Target, pulmonary surfactant-associated protein A-like isoform X2 from Anura (frogs and toads), possibly a single domain: MLVTNKSDLPIATNHSLGFIFLHSSALTFSKSAAAAGNKIYISQGVTANYNDAINTCARAGGQLPIPLNEDENNAVKKTVNQYNFFAYLGVNDLQDEGTFRYLSGEKIKFSIWYDNQPDNSKLNEDCVEMYGDGKWNDQNCDEKRLIICEFIL

Starting design, an 86-residue helical minibinder: MPGPAVAYLEDLADKIQGGEVSRNARNTRNRIEHVKFILAHERAELAAVRANPEEEGAEERIAEIEEILARLQELLGRLQEILAAL

Co-folded model of the target and the binder:
Amino acid sequence: MLVTNKSDLPIATNHSLGFIFLHSSALTFSKSAAAAGNKIYISQGVTANYNDAINTCARAGGQLPIPLNEDENNAVKKTVNQYNFFAYLGVNDLQDEGTFRYLSGEKIKFSIWYDNQPDNSKLNEDCVEMYGDGKWNDQNCDEKRLIICEFIL
Amino acid sequence: MPGPAVAYLEDLADKIQGGEVSRNARNTRNRIEHVKFILAHERAELAAVRANPEEEGAEERIAEIEEILARLQELLGRLQEILAAL
Repeated sequence: MLVTNKSDLPIATNHSLGFIFLHSSALTFSKSAAAAGNKIYISQGVTANYNDAINTCARAGGQLPIPLNEDENNAVKKTVNQYNFFAYLGVNDLQDEGTFRYLSGEKIKFSIWYDNQPDNSKLNEDCVEMYGDGKWNDQNCDEKRLIICEFIL
Repeated sequence: MPGPAVAYLEDLADKIQGGEVSRNARNTRNRIEHVKFILAHERAELAAVRANPEEEGAEERIAEIEEILARLQELLGRLQEILAAL
């Protein structure tokens, strides 16, 4: 149902701690949204390569998750565990190898890397994924990962 | 919702063994970790469903999870063999 009516997403005002849908997107019927501060994280359980994941979130009026602190990171982690699949973050080093940036181009300020990551791999692993424990890994951008979209309230 | 994830990893293993995707130890280790993550979650889910056997649909859910676990165990073995050959 969620992807059959792009404009039918209701504006939801309910008692689930800050959960509000303000967009007419296909994300209304996903599992419970996770939240941190003024951000909510929504997934439909769909996987895609990095470019398609970026485009999916942009079309819905959001972006790939950009965790700025532990609380935000833990909220994304909750969604990864809801869907049992590693997920892309809005972070990569495509512009400059070894320098990780948000999709905006700004250098990242917060990170929590898996052991010895990022490494000096030269196997086109410029995209960042989140593991089930919430830690980050650099990964090939062509791999399919869970799409989680971040929305600002 | 492990079905799409398991199907993707199975298809990827097929392509690696068929030569369509290059073998790579780091990527194979990452995929093994991914399978282990799904395995752990599905085992925990199975235990939770078995703890409430009177719930409507429990028998069907158990069968679904057991099928997924069997696929994951086979997939893990396939990926471990690929890694060992590298």

The site has a partly hydrophobic patch, formed by the target's Val80, Asn81, Asn84, Phe85, Phe86 and Gly132, and a polar region rich in acids. The binder's second helix spans both. Its His34, Phe37, Ile38 and His41 lie on the patch, Asn30 hydrogen-bonds to the target's Glu129, Tyr131, Gln139 and Arg145, and Arg26 pairs with the target's Asp119, Glu125 and Asp138. The first helix contributes Ala5 and Tyr8.

All structures here, and all gains and losses in binding, are computed rather than measured. Each variant is made from, and compared with, the best design so far, called the template.

The first variant changes glutamate 20 to threonine, arginine 26 to lysine and phenylalanine 37 to methionine. Predicted affinity improves. Lys26 keeps the arginine's salt bridges and its hydrogen bond to the target's Gln117, giving up the one to Asn137. Flexible Met37 covers much the same patch as the phenylalanine, though not the target's Val80 and Asn81. Position 20 makes no steady contact either way. The binder also shifts, bringing its Pro4 and Tyr8 onto the target's Phe85. No single mutation can be credited, and all three enter the template.

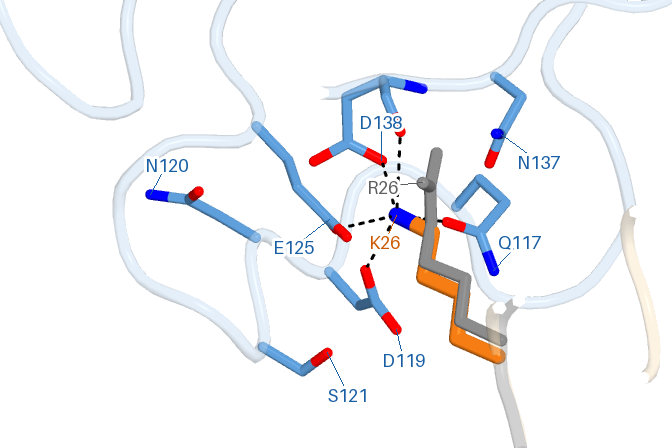
Arginine 26 to lysine near the target's Gln117, Asp119, Glu125 and Asp138, with the old binder laid onto the new pose (old side chain gray, new orange, target residues blue). The close-ups each come from a single predicted structure, whose polar contacts are dashed; some don't hold up in repeat predictions, and the text doesn't count them.

Upon mutation of isoleucine 38 to threonine, the complex is predicted to form less readily. The isoleucine only grazes the target's Asn84, and the variant has no reliable pose. A hydroxyl may be unwelcome at this edge of the patch.

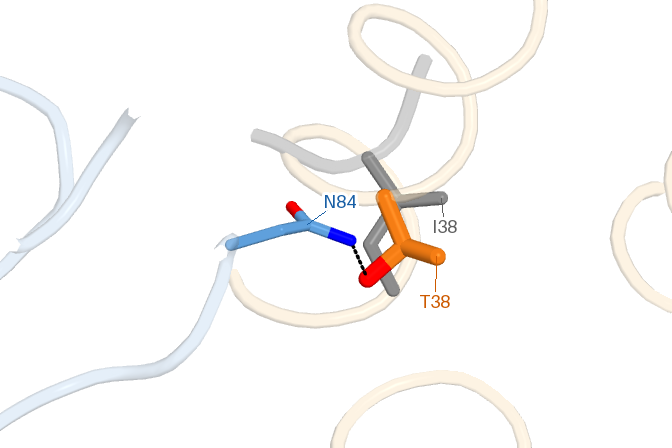
Isoleucine 38 to threonine, beside the target's Asn84.

The outcome of changing leucine 9 to isoleucine is a large predicted loss of binding. Leu9 has no steady target contact, and the variant cannot be placed with confidence. Branching next to the backbone may disturb the first helix or its packing within the binder.

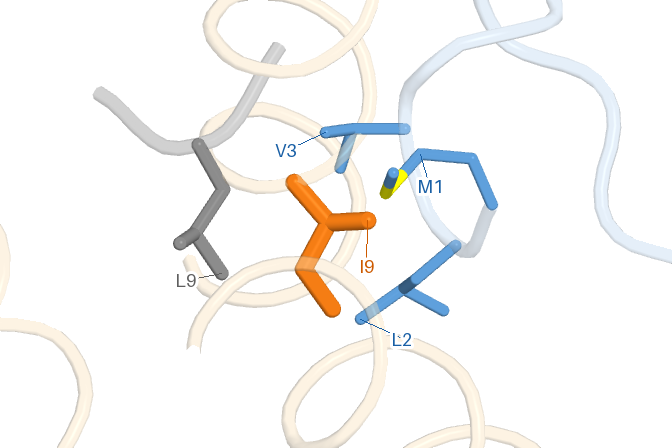
Leucine 9 to isoleucine, overlaid on the template's pose, with the target's Met1, Leu2 and Val3.

Computed affinity after mutating arginine 78 to histidine is reduced. The pose moves, but neither side chain at this third-helix position engages the target, so the contacts leave the loss unexplained.

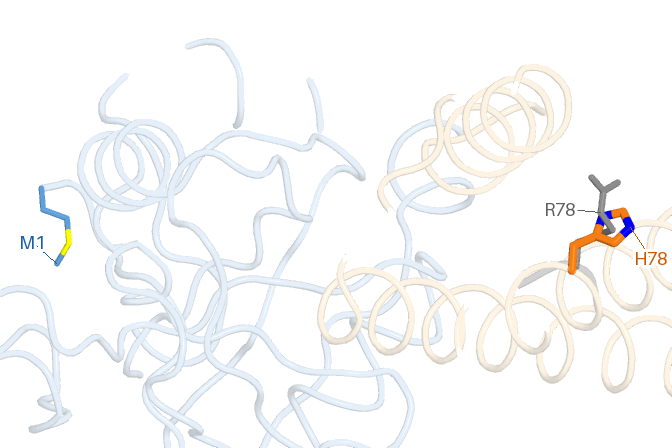
Arginine 78 to histidine, with the target's Met1.

With asparagine 24 changed to methionine and leucine 75 to isoleucine, the modelled complex forms far less readily. Neither the loop asparagine nor the third-helix leucine has a lasting target contact, and no dependable pose emerges. Either mutation might unsettle the binder's own fold.

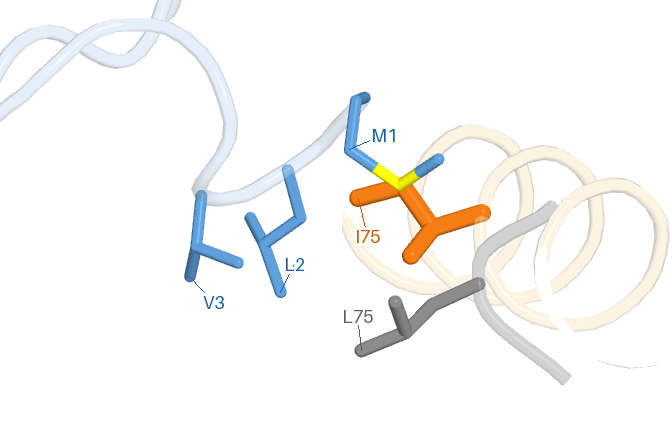
Leucine 75 to isoleucine, overlaid on the template's pose, with the target's Met1, Leu2 and Val3.

Changing asparagine 24 to glutamine and leucine 72 to lysine brings a large predicted loss of binding, again with an uncertain pose. Leu72 also makes no steady contact with the target. If it packs between the binder's helices, a charge there would be costly, but the loop mutation could equally be responsible.

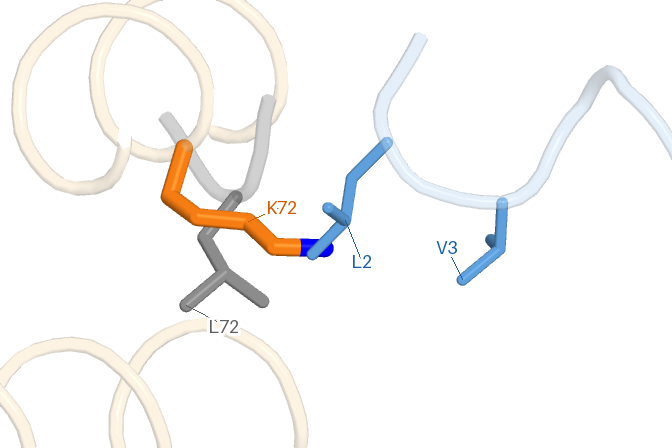
Leucine 72 to lysine, overlaid on the template's pose, with the target's Leu2 and Val3.

After leucine 9 to glutamate and glutamate 10 to aspartate, predicted affinity drops sharply and no convincing pose remains. Neither original residue holds the target. Since isoleucine also fares badly at position 9, the binder may need leucine's particular shape there, although aspartate, a poor helix former, could add to the loss.

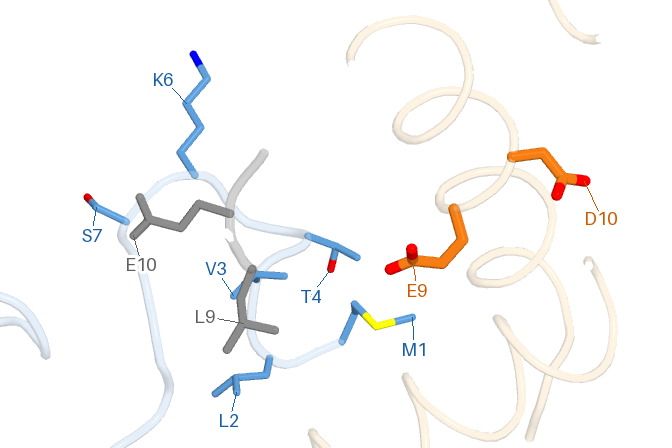
Leucine 9 to glutamate and glutamate 10 to aspartate, overlaid on the template's pose, with the target's Met1 to Thr4, Lys6 and Ser7.

Upon changing proline 2 to alanine, alanine 13 to valine and asparagine 24 to alanine, the complex is expected to form much less readily. Only Pro2 has steady contacts, against the target's Tyr83 and Asn84, and the variant's placement is unreliable. Every replacement of Asn24 accompanies a large loss, but always alongside another mutation.

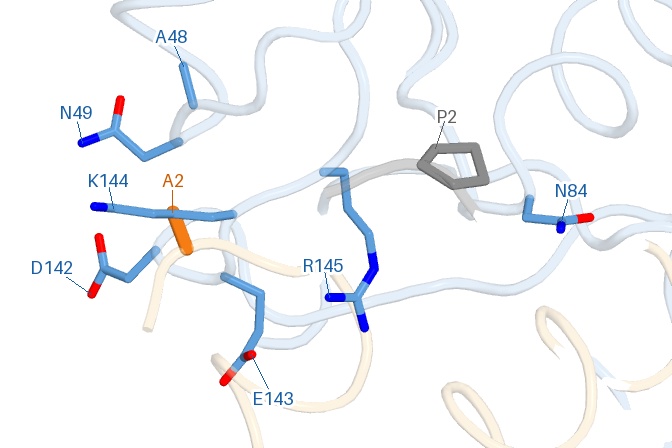
Proline 2 to alanine, overlaid on the template's pose, with target residues including Asn84, Glu143 and Arg145.

The outcome of glycine 3 to glutamate is a predicted gain in binding. Neither residue makes a steady contact, but the binder settles differently. Its Ala5 returns to the target's Phe85, Asn30 bonds to the target's Arg145, and Arg31 pairs with the target's Glu143. Meanwhile the binder's Pro4 loses its contacts and Glu33 its bond to the target's Tyr114. Glutamate suits the first turn of a helix, so it may help by steadying this one. Glu3 joins the template.

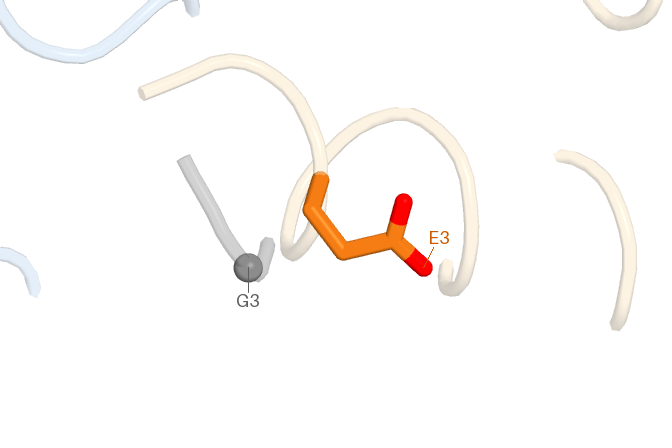
Glycine 3 to glutamate, with no target residue near enough to draw.

Predicted affinity after proline 2 to phenylalanine, tyrosine 8 to alanine and glutamate 33 to glycine is greatly reduced, and the pose is uncertain. Tyr8 rests on the target's Phe85, an aromatic contact that alanine cannot supply. Pro2 brushes the target's Asn84, and Glu33 its Phe86 and Tyr114. Glycine could also loosen the main binding helix, so there are several plausible causes.

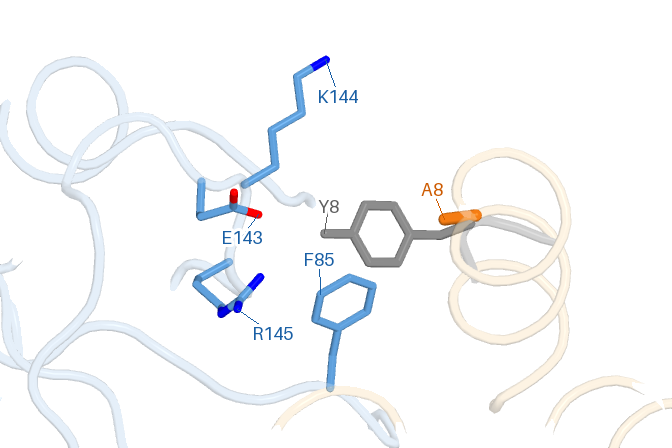
Tyrosine 8 to alanine, overlaid on the template's pose, with the target's Phe85, Glu143, Lys144 and Arg145.

When methionine 1 becomes leucine, asparagine 27 phenylalanine and asparagine 30 leucine, the modelled complex forms far less readily and has no trustworthy pose. Met1 and Asn27 touch the target only lightly, whereas Asn30 hydrogen-bonds to the target's Glu129, Tyr131 and Arg145. Leucine cannot satisfy these polar partners, which is the likeliest cause, though it is not tested alone.

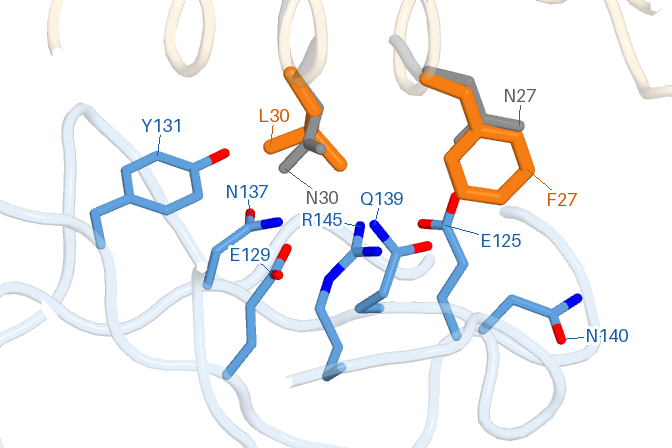
Asparagine 30 to leucine and asparagine 27 to phenylalanine, overlaid on the template's pose, with target residues including Glu129, Tyr131, Gln139 and Arg145.

Changing methionine 1 to asparagine, arginine 23 to glycine and histidine 41 to asparagine gives a computed gain in binding. Asn41 retains the histidine's hydrogen bonds to the target's Asn81 and Asn84 and adds one to the Asn81 backbone, suggesting that a compact amide fits this polar rim well. Position 1 stays a glancing contact, and position 23 has no steady one. The credit cannot be divided, and all three are carried forward.

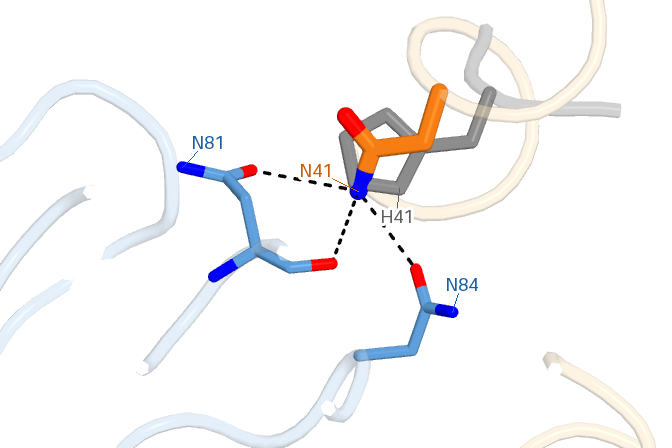
Histidine 41 to asparagine, with the target's Asn81 and Asn84.

Predicted affinity after proline 2 to glutamine is much lower. Where proline skims the target's Asn84, glutamine packs against it and forms a hydrogen bond. However, the binder's Ala5 loses its packing on that residue, and Asn41 its packing on the target's Asn81. Proline's rigidity may matter more than an extra bond, consistent with the losses in the variants carrying alanine or phenylalanine here.

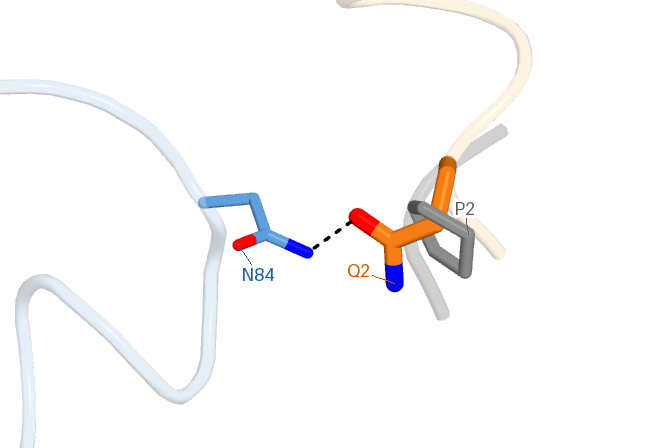
Proline 2 to glutamine, beside the target's Asn84.

Upon mutation of isoleucine 38 to valine and glutamate 42 to serine, the complex is predicted to form more readily. Valine lies against the target's Asn84 as isoleucine does, and position 42 has no steady contact, so the source of the gain is unclear. Valine and threonine are similar in shape, which hints that the earlier loss at position 38 reflects polarity more than size. Both mutations enter the template.

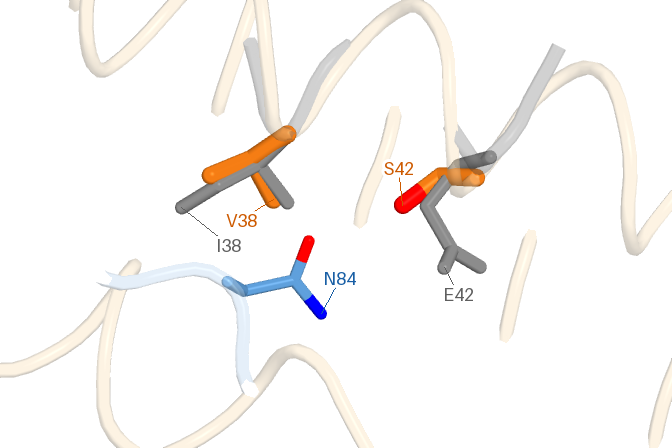
Isoleucine 38 to valine and glutamate 42 to serine, with the target's Asn84.

The outcome of lysine 26 to glutamate is a predicted loss of binding. Salt bridges to the target's Asp119, Glu125 and Asp138 give way to like charges at close range, and the hydrogen bonds to its Gln117 and Asp138 backbone disappear. A new pairing with the target's Lys122 apparently cannot compensate.

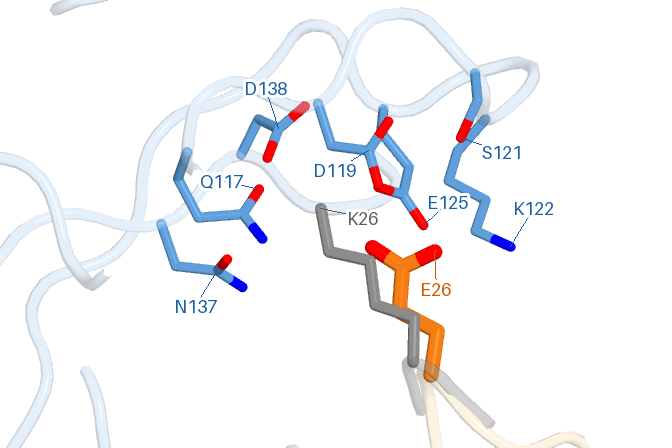
Lysine 26 to glutamate, among the target's Asp119, Lys122, Glu125 and Asp138.

Computed affinity after lysine 26 to tryptophan and glutamate 33 to methionine falls steeply. Tryptophan lies against the target's Gln117 and Asn137 but leaves the acidic cluster without its partner. Met33 still packs on the target's Tyr114 and Tyr131, yet lacks the hydrogen bond to Tyr114 and the contact with Phe86 that Glu33 makes in this template. Both losses probably count, even though the binder's Arg31 gains a salt bridge to the target's Glu143.

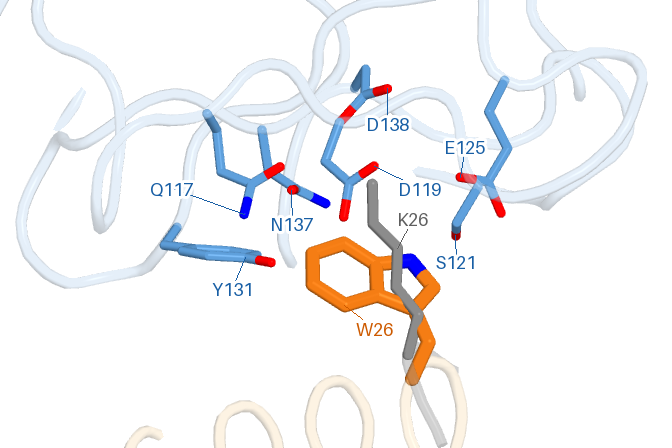
Lysine 26 to tryptophan, with target residues including Gln117, Asp119, Glu125, Asn137 and Asp138.

With asparagine 1 changed to arginine, histidine 34 to lysine and methionine 37 to histidine, the complex is expected to form far less readily. Lys34 keeps contact with the target's Phe86 but loses histidine's packing on Phe85 and its bond to the Asn84 backbone. His37 gains hydrogen bonds to the target's Asn81 and Tyr83 backbone, but it too leaves Phe85, as do the binder's Ala5 and Tyr8. Arg1 has no steady contact. Uncovering the Phe85 ring plausibly outweighs the new polar bonds.

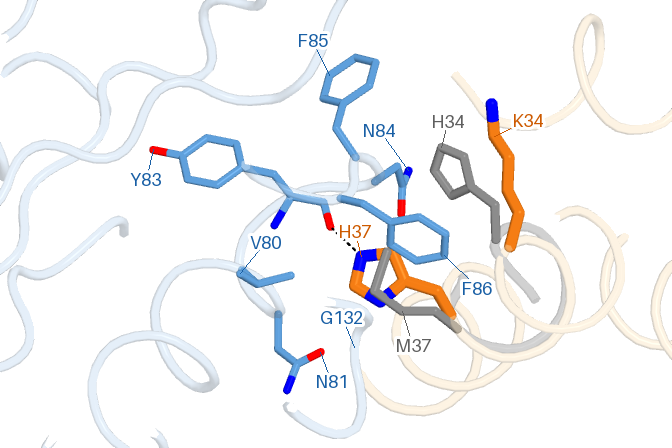
Methionine 37 to histidine and histidine 34 to lysine, with target residues including Asn81, Asn84, Phe85 and Phe86.

Changing alanine 5 to phenylalanine results in a large predicted loss of binding. Alanine fits against the target's Asn84 and Phe85, whereas phenylalanine makes no steady contact, and the binder's Tyr8 comes off Phe85 too. The ring is probably too bulky to let the first helix lie close.

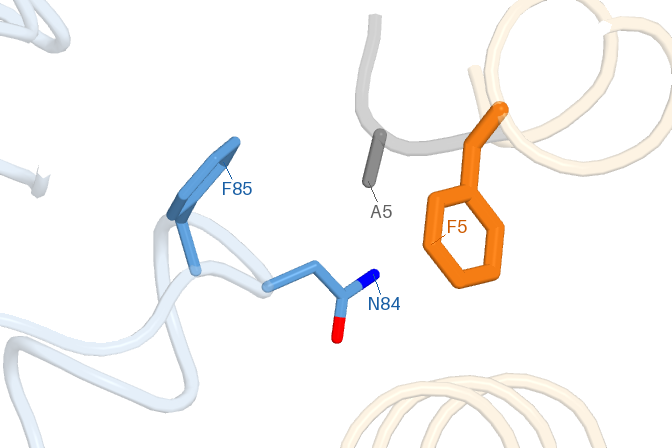
Alanine 5 to phenylalanine, with the target's Asn84 and Phe85.

The best design overall is the template that acquired Val38 and Ser42, and it also carries Asn1, Glu3, Thr20, Gly23, Lys26, Met37 and Asn41. It is predicted to bind far better than the starting design, with a confidently modelled interface.

Its sequence: NPEPAVAYLEDLADKIQGGTVSGNAKNTRNRIEHVKMVLANSRAELAAVRANPEEEGAEERIAEIEEILARLQELLGRLQEILAAL

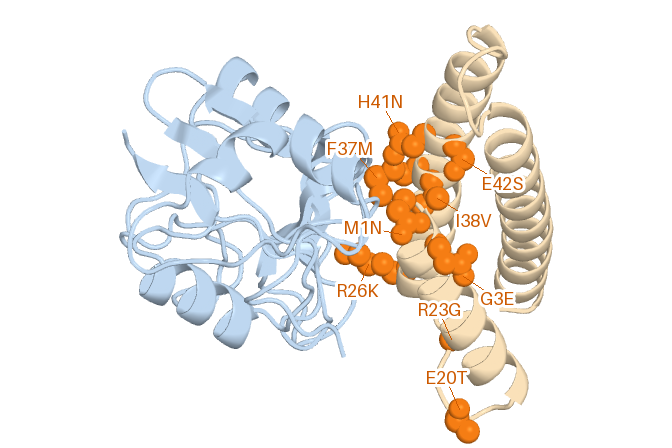
The whole final complex, with the target pale blue, the binder pale orange and the side chains that differ from the start as orange spheres.

The predictions favor a binder that covers the target's Phe85 and Phe86 while meeting the polar groups around them. On the patch, that means a small residue at binder position 5, an aromatic at 8, histidine at 34, a hydrophobic side chain such as methionine at 37 and a small nonpolar one at 38. Asparagine at 41 suits the target's Asn81 and Asn84. In the polar region, the preference is for a positive charge at 26 facing the target's Asp119, Glu125 and Asp138, asparagine at 30 for its Glu129, Tyr131 and Arg145, and glutamate at 33 for its Tyr114. Several of these preferences rest on mutations made together. The clearest things to avoid are bulk at 5, an acid at 26, threonine at 38 and replacement of the binder's Pro2 or Leu9. The models also favor keeping Glu3 and Arg78, and suggest caution with Asn24, Leu72 and Leu75, although none of these binder residues makes a steady contact with the target.